Biochemist: The target is the MobA-like NTP transferase domain-containing protein from Selenomonas: MTEDEFSALLLHSSERPEAREALAPYRVRNAILLAAGTGSRLAPLTDKTPKGLLRVRGERLVERQIRQLQAAGIDEIVLVVGHLKEQFAYLADEMGVHIVENPDYRVCNNTSSLYRVLDFLDNSYICSADNYFTENVFTPYVYRSYYAAVYSDVPTREYYLTTNGDGRITEVNIGGAHGWYMLGQVYWSRSFSSKFRALLREEYAEESVRQMLWEQFYMRHIEELALYQKSFSADVIHEFDTLADILAFDANFGA

The starting binder is a nanobody, numbered sequentially: QVQLQESGGGLVQPGGSLRLSCAASGDISGAIAIGWYRQSPGKQRELVATIETEIILAHVYSVKGRFTISRENAKNAWYLQMNSLKPEDTGVYYCHAFFSVDSNSWGQGTQVTVSS

Modelled complex:
């Protein structure tokens, strides 16, 4: 169906079973939360507390994301842990998440985390557990695979996007200014997930693949793997890479 | 317990300059960030500038290059140089040292007033 037809059906999805049936192929099955990393740029803070469990504006980062996903009707939530993994254990009982361990988190990049959860990949949100969304960006039906993007008027070292006329990402460059860059949640359609799973299974034996961010692996296969840009205001999506980022966002951090 | 004391605030005309000083008493060696916040009338306290002590990296926010943060380890002190001051810079300025999620120190604040 077209995007306009999808949007029209979505307006009636709460009232009309027929609209929900037509939207069924677009129903989000689950979310994958990536929380295995050491957060080394936040050391020594992250030596004792994993980044996803830091309290920012009164909430643990991963708990806020879990609540936002559940509010969108997404109840299958898979949390990939590594660094200080025992501290996440309570989430299984208290919030109903599925915890999956990545034992390779110290020596491999986040393709290794996705490798551990390949069989969960479907109509899936993919998120870093250290992101803070000021509003709920998750929706129960998503039209197509996308990477959230924000605009910058100043130079950054982020992953900048070039899109075609339909909004498909055709090129990604590290570094730029005055452009849209990757920041925030990602959605993978079942078709994308199927291709990604097959490619990663085939290539995972290569050491260079295990050292990649999944975005770098996607870029290697950009002709086959389709992601679309989805634009957000910079006020909606926050990522905390340094202590200064957190202190600028939450004046009461550490109080 | 580390105690922090600000100095150097006061009344200044628009376009003027001030240098704020923070003097720390006690052991500051465990601080992983030091910095300056401000609270303008009717607003929430906001980060103005910080130094991440382990990587010795300074960050300055929302003042378009008019402010500079610096540190003197030998004097157990850090500073905020404020140039080209504007009325919107009016507020109470607090120095701050961050040690952990459970431990940080605040100064009592020094008033900065920029008025024509």
């Amino acid at each position: 169906m077209t995007e306009d037809e999808f949007s029209a059906l979505l307006l009636h999805s709460s009232e009309r079973p027929e609209a929900r049936e037509a939207l069924a192929p677009y129903r989000v099955r689950n979310a994958i939360l990536l929380a295995a990393g050491t957060g080394s740029r936040l050391a020594p803070l992250t030596d004792k507390t994993p980044k996803g469990l830091l309290r920012v504006r009164g909430e643990r980062l991963v708990e806020r994301q879990i609540r936002q996903l559940q509010a969108a009707g997404i109840d299958e939530i898979v949390l990939v842990v590594g660094h200080l993994k025992e501290q996440f254990a309570y989430l299984a009982d208290e919030m109903g998440v599925h915890i999956v361990e990545n034992p390779d988190y110290r020596v491999c990049n986040n393709t290794s985390s996705l490798y551990r959860v390949l069989d969960f990949l479907d109509n899936s949100y993919i998120c870093s557990a250290d992101n803070y969304f000021t509003e709920n960006v998750f929706t129960p039906y998503v039209y197509r695979s996308y990477y959230a993007a924000v605009y910058s008027d100043v130079p950054t070292r982020e992953y900048y996007l070039t899109t075609n006329g339909d909004g498909r990402i055709t090129e990604v460059n590290i570094g730029g200014a005055h452009g849209w860059y990757m920041l925030g949640q990602v959605y993978w359609s079942r078709s994308f997930s199927s291709k990604f799973r097959a490619l990663l299974r085939e290539e995972y034996a290569e050491e260079s693949v295990r050292q990649m961010l999944w975005e770098q692996f996607y870029m290697r296969h950009i002709e086959e793997l389709a992601l679309y840009q989805k634009s957000f205001s910079a006020d909606v999506i926050h990522e905390f890479d340094t202590l200064a980022d957190i202190l600028a966002f939450d004046a009461n951090f550490g109080a | 317990q580390v105690q922090l004391q600000e100095s150097g605030g006061g009344l200044v005309q628009p376009g003027g300059s001030l240098r704020l000083s923070c003097a720390a008493s006690g052991d500051i060696s465990g601080a992983i960030a030091i910095g300056w916040y401000r609270q303008s009338p009717g607003k929430q306290r906001e980060l103005v500038a910080t130094i991440e002590t382990e990587i010795i990296l300074a960050h300055v926010y929302s003042v378009k290059g008019r402010f500079t943060i610096s540190r003197e380890n030998a004097k157990n002190a850090w500073y905020l140089q404020m140039n080209s001051l504007k009325p919107e810079d009016t507020g109470v300025y607090y120095c701050h040292a961050f040690f952990s999620v459970d431990s940080n120190s605040w100064g009592q604040g020094t008033q900065v007033t920029v008025s024509s």

Every structure and change in binding here is a prediction, not a measurement.

The first round pairs F98L and D102G in the binder's CDR3. Phe98 packs against the target's Leu45, Leu243, Leu247 and Phe253, while Asp102 grazes its Gly254. What happens?

Structural biologist: Predicted binding is essentially unchanged, so the starting design remains the reference, our best so far. Leu98 reaches only Leu243 and Phe253, while Gly102 makes a backbone-to-backbone hydrogen bond with Gly254. A loss and a gain may be cancelling.

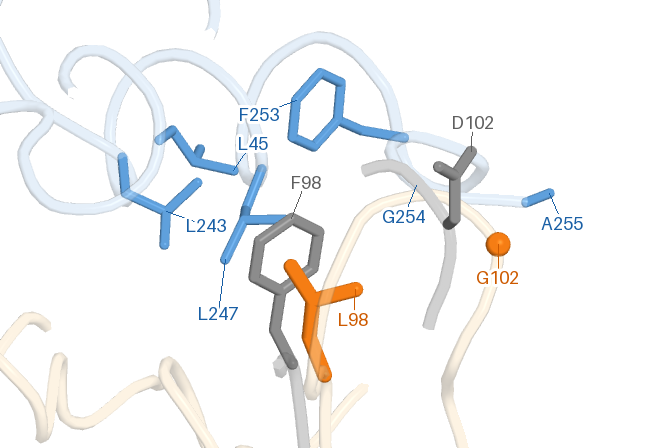
F98L and D102G near target Leu45, Leu243, Leu247, Phe253 and Gly254, with old side chains gray, new ones orange and target residues blue. In every panel, a dashed line is a polar contact in that particular model; the text counts only contacts that most of the models share.

Biochemist: What about E54D in CDR2, where Glu54 brushes the target's Pro44, together with F98Y at that four-residue hydrophobic patch?

Structural biologist: This design is predicted to bind far worse. No reliable binding pose emerges, so there are no contacts to read. Burying a hydroxyl among nonpolar side chains could be costly, but the shortened acid may also matter.

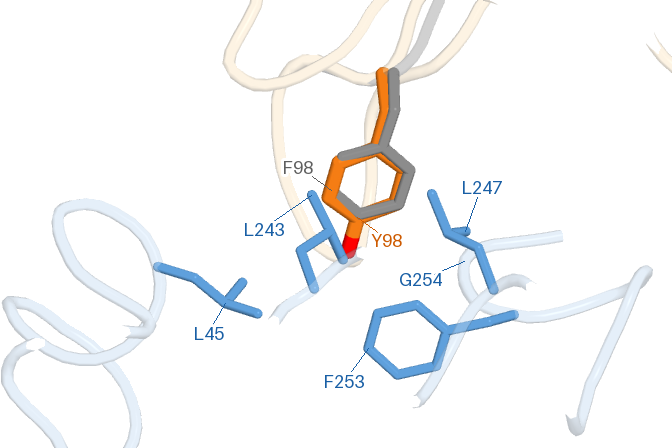
F98Y beside target Leu45, Leu243, Leu247 and Phe253.

Biochemist: And D102G alone, removing the aspartate that skims the target's Gly254?

Structural biologist: Predicted binding is improved, and this becomes the reference. The backbone hydrogen bond to Gly254 returns, and the binder's Val101 now packs there too. Glycine probably lets the loop approach more closely. The result also suggests that F98L offset this gain earlier.

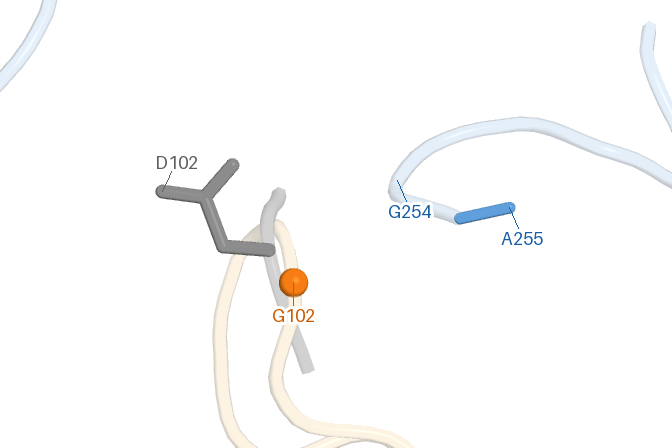
D102G beside target Gly254 and Ala255.

Biochemist: Next is E52M in CDR2. Glu52 lies against the target's Leu243 and Ala244 and hydrogen-bonds to their backbone.

Structural biologist: There is no real change in predicted binding, and the reference stays. Met52 keeps both packing contacts without the hydrogen bonds, so a flexible, unbranched side chain may matter more here than charge.

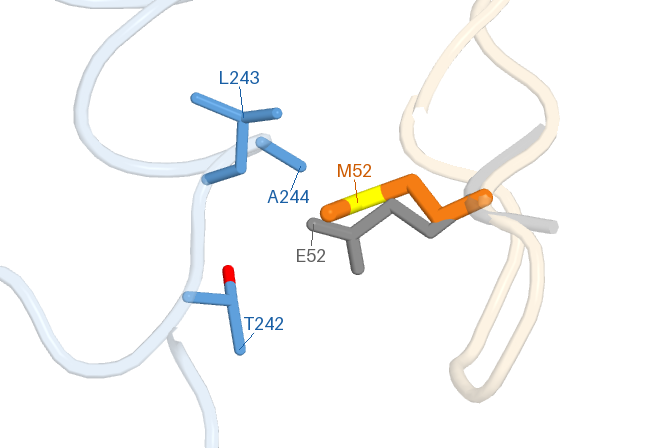
E52M beside target Thr242, Leu243 and Ala244.

Biochemist: How do E54N and G102R fare? In the reference, Glu54 rests on the target's Pro44, and Gly102 bonds to its Gly254.

Structural biologist: They reduce predicted binding. Asn54 gains a hydrogen bond to the backbone of target Ala43, but Arg102 hardly reaches Gly254, and the binder's Val101 shifts from Gly254 to Phe253. Losing glycine's close approach is a plausible cause, though neither swap is isolated.

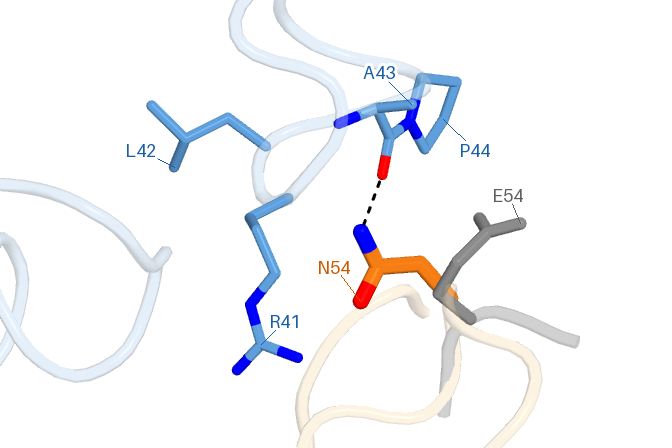
E54N near target Arg41, Leu42, Ala43 and Pro44.

Biochemist: Then comes S100L in CDR3, replacing a serine in faint contact with the target's Gly254.

Structural biologist: The nanobody is predicted to bind worse. Leu100 finds the target's Pro44 and Leu45, but binder residues 101, 102 and 104 all lose their hold on Gly254, with Asn104 bonding to the Phe253 backbone instead. The new hydrophobic contact seems to pull the loop out of position.

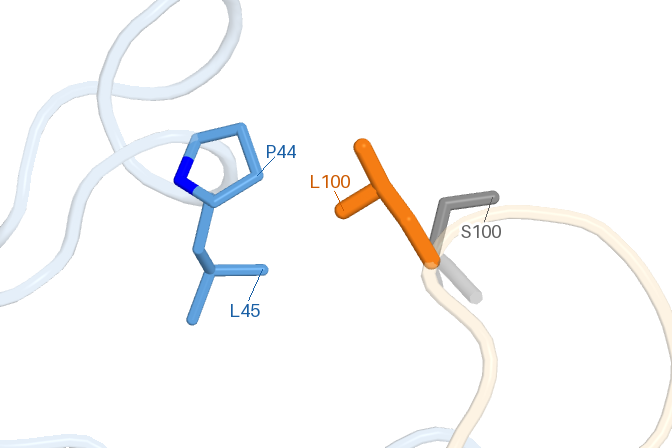
S100L beside target Pro44 and Leu45.

Biochemist: Suppose we take S100T with G102A, at the same lightly touching serine and the glycine bonded to target Gly254.

Structural biologist: Predicted binding is sharply reduced. Thr100 makes no consistent contact, Ala102 lacks the hydrogen bond, and Val101 comes off Gly254. Each swap adds just one methyl group, which suggests little spare room at one or both sites.

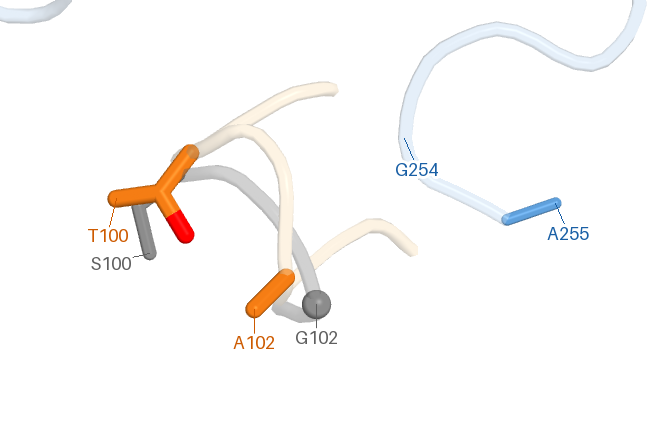
S100T and G102A near target Gly254 and Ala255.

Biochemist: Now I32L in CDR1 and S103Y in CDR3. Ile32 sits against the target's Pro44 and Leu243, and Ser103 only grazes its Gly254.

Structural biologist: The pair is predicted to bind better, giving a new reference. Leu32 keeps Pro44 and trades Leu243 for Leu45, which the binder's Phe98 now contacts too. Tyr103 still only grazes Gly254. Better packing around Leu45 is a reasonable explanation, but the swaps share the credit.

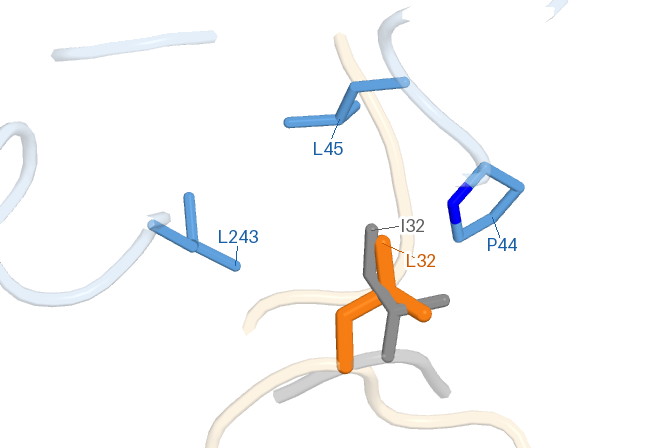
I32L beside target Pro44, Leu45 and Leu243.

Biochemist: What do A33L in CDR1 and E52Y do? Ala33 touches the target's Leu243, and Glu52 packs and hydrogen-bonds at its Leu243 and Ala244.

Structural biologist: They greatly reduce predicted binding. Leu33 reaches Leu247 as well, and Tyr52 keeps the backbone bonds and adds one to target Thr242. However, the binder's Thr50 loses Ala244 and its Phe98 loses Leu45. The extra bulk may disturb the surrounding fit.

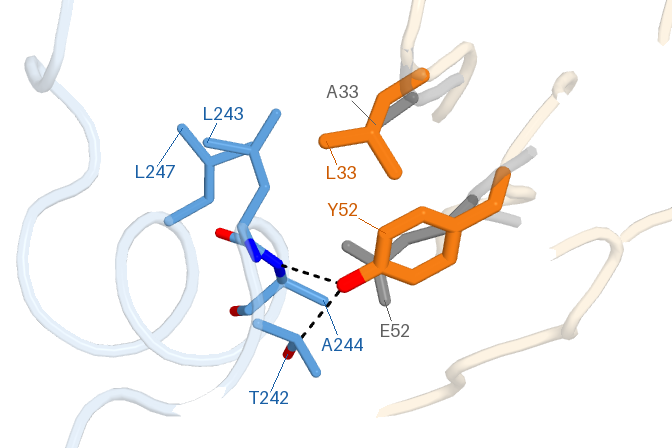
A33L and E52Y near target Thr242, Leu243, Ala244 and Leu247.

Biochemist: And E52F with A58F, both in CDR2? That replaces the same bonded glutamate and an alanine with no stable target contact.

Structural biologist: This version is predicted to bind much worse. Phe52 retains only the packing on Leu243, Phe58 settles on Ala244, and Phe98 again loses Leu45. Since methionine was tolerated without hydrogen bonds, ring bulk is a likelier problem at 52, though Phe58 may contribute.

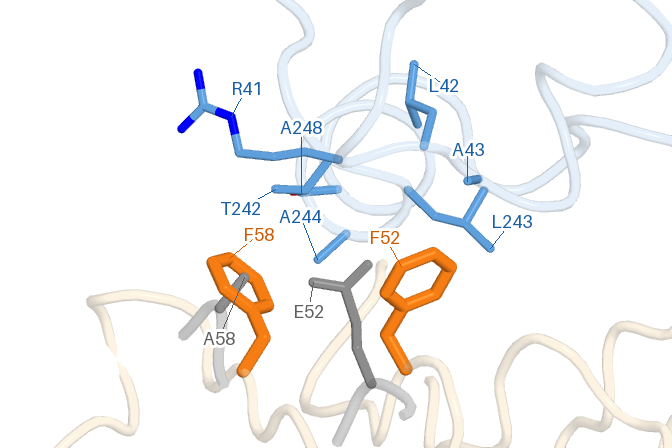
E52F and A58F near target Thr242, Leu243, Ala244 and Ala248.

Biochemist: In CDR3, we have H96N and N104D. His96 just reaches the target's Leu247, and Asn104 hydrogen-bonds to its Gly254 backbone.

Structural biologist: Predicted binding is heavily reduced, and the complex has no trustworthy arrangement. A negative charge might be unwelcome near the target's backbone carbonyls, but there are no contacts to confirm that or to separate the swaps.

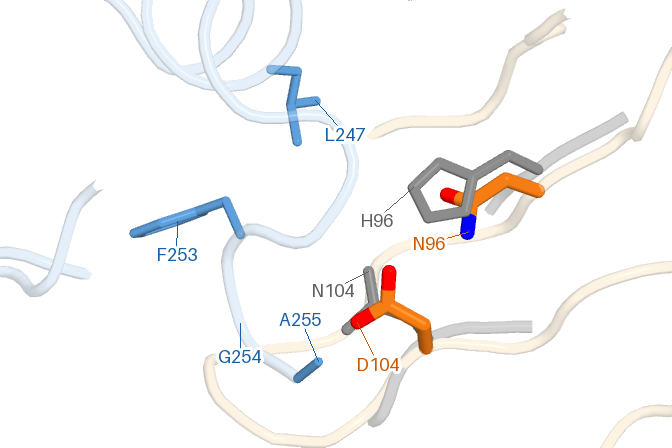
H96N and N104D near target Leu247, Phe253 and Gly254.

Biochemist: What about A58L with F98H? Ala58 has no steady partner, while Phe98 lies against the target's Leu45, Leu243 and Phe253.

Structural biologist: The design is predicted to bind far worse, with its placement again uncertain. Histidine is smaller and more polar than phenylalanine, probably a poor match for that oily patch.

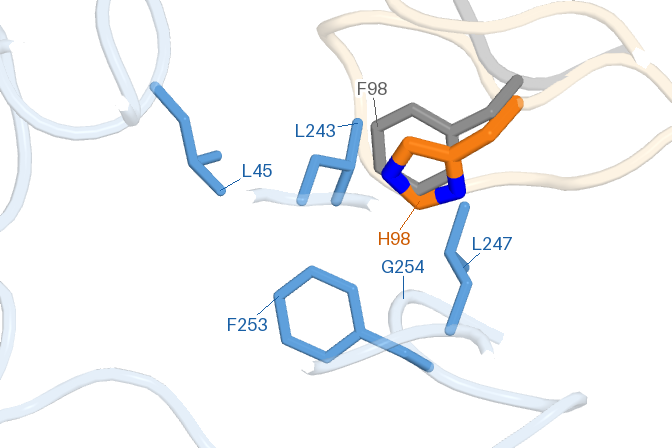
F98H beside target Leu45, Leu243, Leu247 and Phe253.

Biochemist: And if F98H comes with A58V instead, starting from those same contacts?

Structural biologist: Again predicted binding is greatly reduced, with no dependable pose. The shared histidine is the natural suspect, although both rounds also enlarge the binder's residue 58.

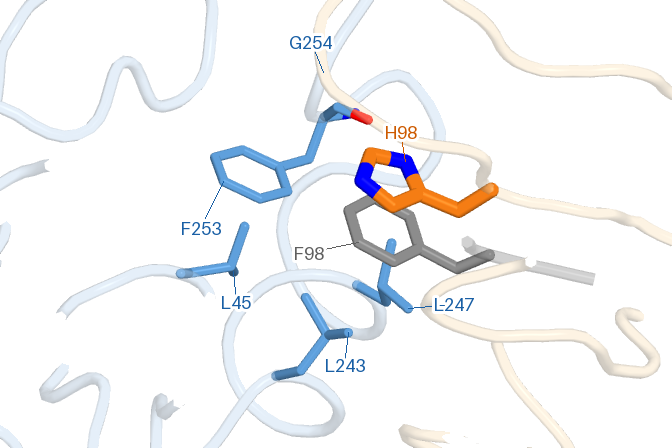
F98H among target Leu45, Leu243, Phe253 and Gly254.

Biochemist: Next are V101I and N104V in CDR3. Val101 packs against the target's Gly254, and Asn104 bonds to that residue's backbone.

Structural biologist: Together they improve predicted binding and become the reference. Ile101 reaches the target's Leu45, Val104 packs on Gly254, and the binder's His96 now rests against Leu247. Added nonpolar contact apparently outweighs the lost hydrogen bond, though neither swap can be credited alone.

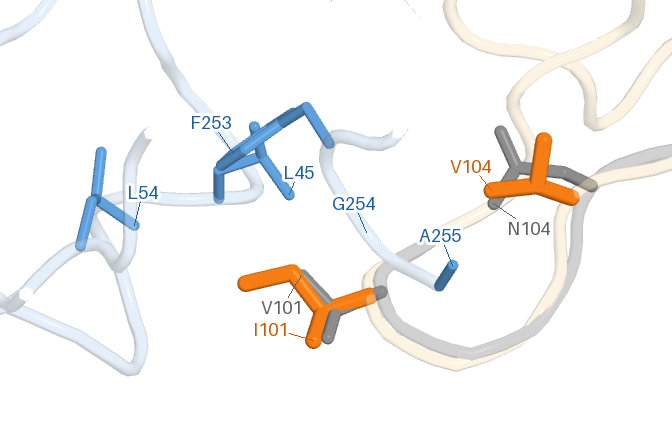
V101I and N104V near target Leu45, Leu54, Phe253 and Gly254.

Biochemist: How about G102I with Y103S? Gly102 has its backbone bond to the target's Gly254, which Tyr103 only brushes.

Structural biologist: Predicted binding is reduced. Both new residues merely skim Gly254, so the bond is gone. The binder's Phe98 also loses Gly254, and its framework Trp106 loses Ala251. This fits every other side chain tried at 102, though removing the tyrosine may matter too.

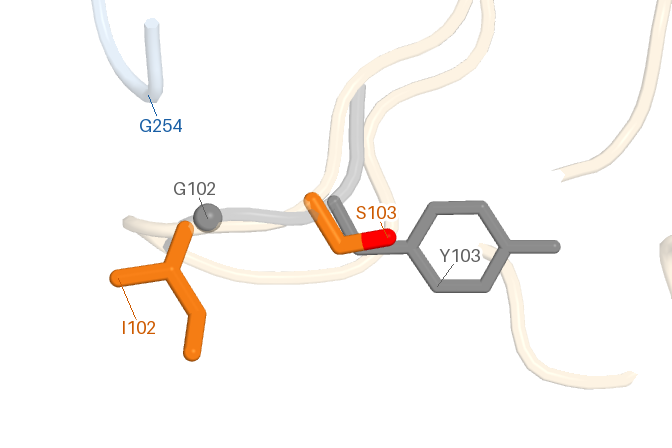
G102I and Y103S beside target Gly254.

Biochemist: Which design comes out best overall?

Structural biologist: The one carrying I32L, V101I, D102G, S103Y and N104V. It is predicted to bind far better than the start, with a confidently modelled interface: QVQLQESGGGLVQPGGSLRLSCAASGDISGALAIGWYRQSPGKQRELVATIETEIILAHVYSVKGRFTISRENAKNAWYLQMNSLKPEDTGVYYCHAFFSIGYVSWGQGTQVTVSS

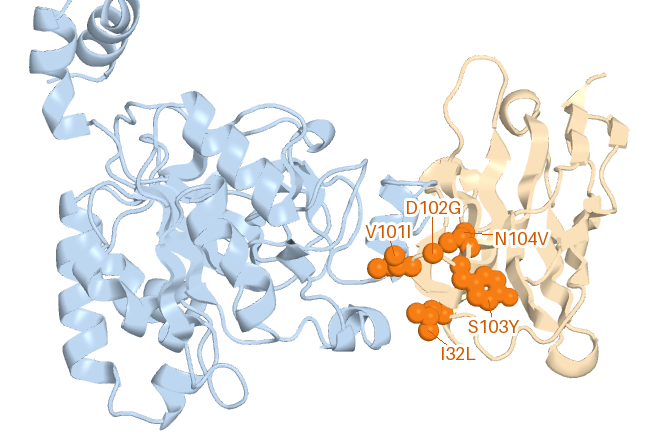
The final complex, with the target pale blue, the binder pale orange and side chains that differ from the start as orange spheres.

Biochemist: So what does this target want from a binder?

Structural biologist: The predictions favor nonpolar packing on its helical residues and a close backbone approach to its Gly254 loop. The binder's Phe98 is central, meeting Leu45, Leu243, Phe253 and Gly254. Leu32 and Ile101 cover Leu45, while Gly102 and Val104 hold Gly254.

Around them, the binder's Ala33 and Glu52 meet Leu243, Thr50 meets Ala244, and His96 meets Leu247. Its framework residues Tyr37, Leu47 and Trp106 cover Leu247, Ala248 and Ala251, with Tyr37 bonding to the Leu247 backbone.

The predictions favor phenylalanine at 98, glycine at 102, serine at 100 and a flexible chain at 52. They argue against polar rings at 98, aromatics at 52, extra bulk at 33, 58 or 100, and aspartate at 104, though most of those warnings come from paired swaps. A new contact seems worth having only if it leaves the neighboring ones well seated.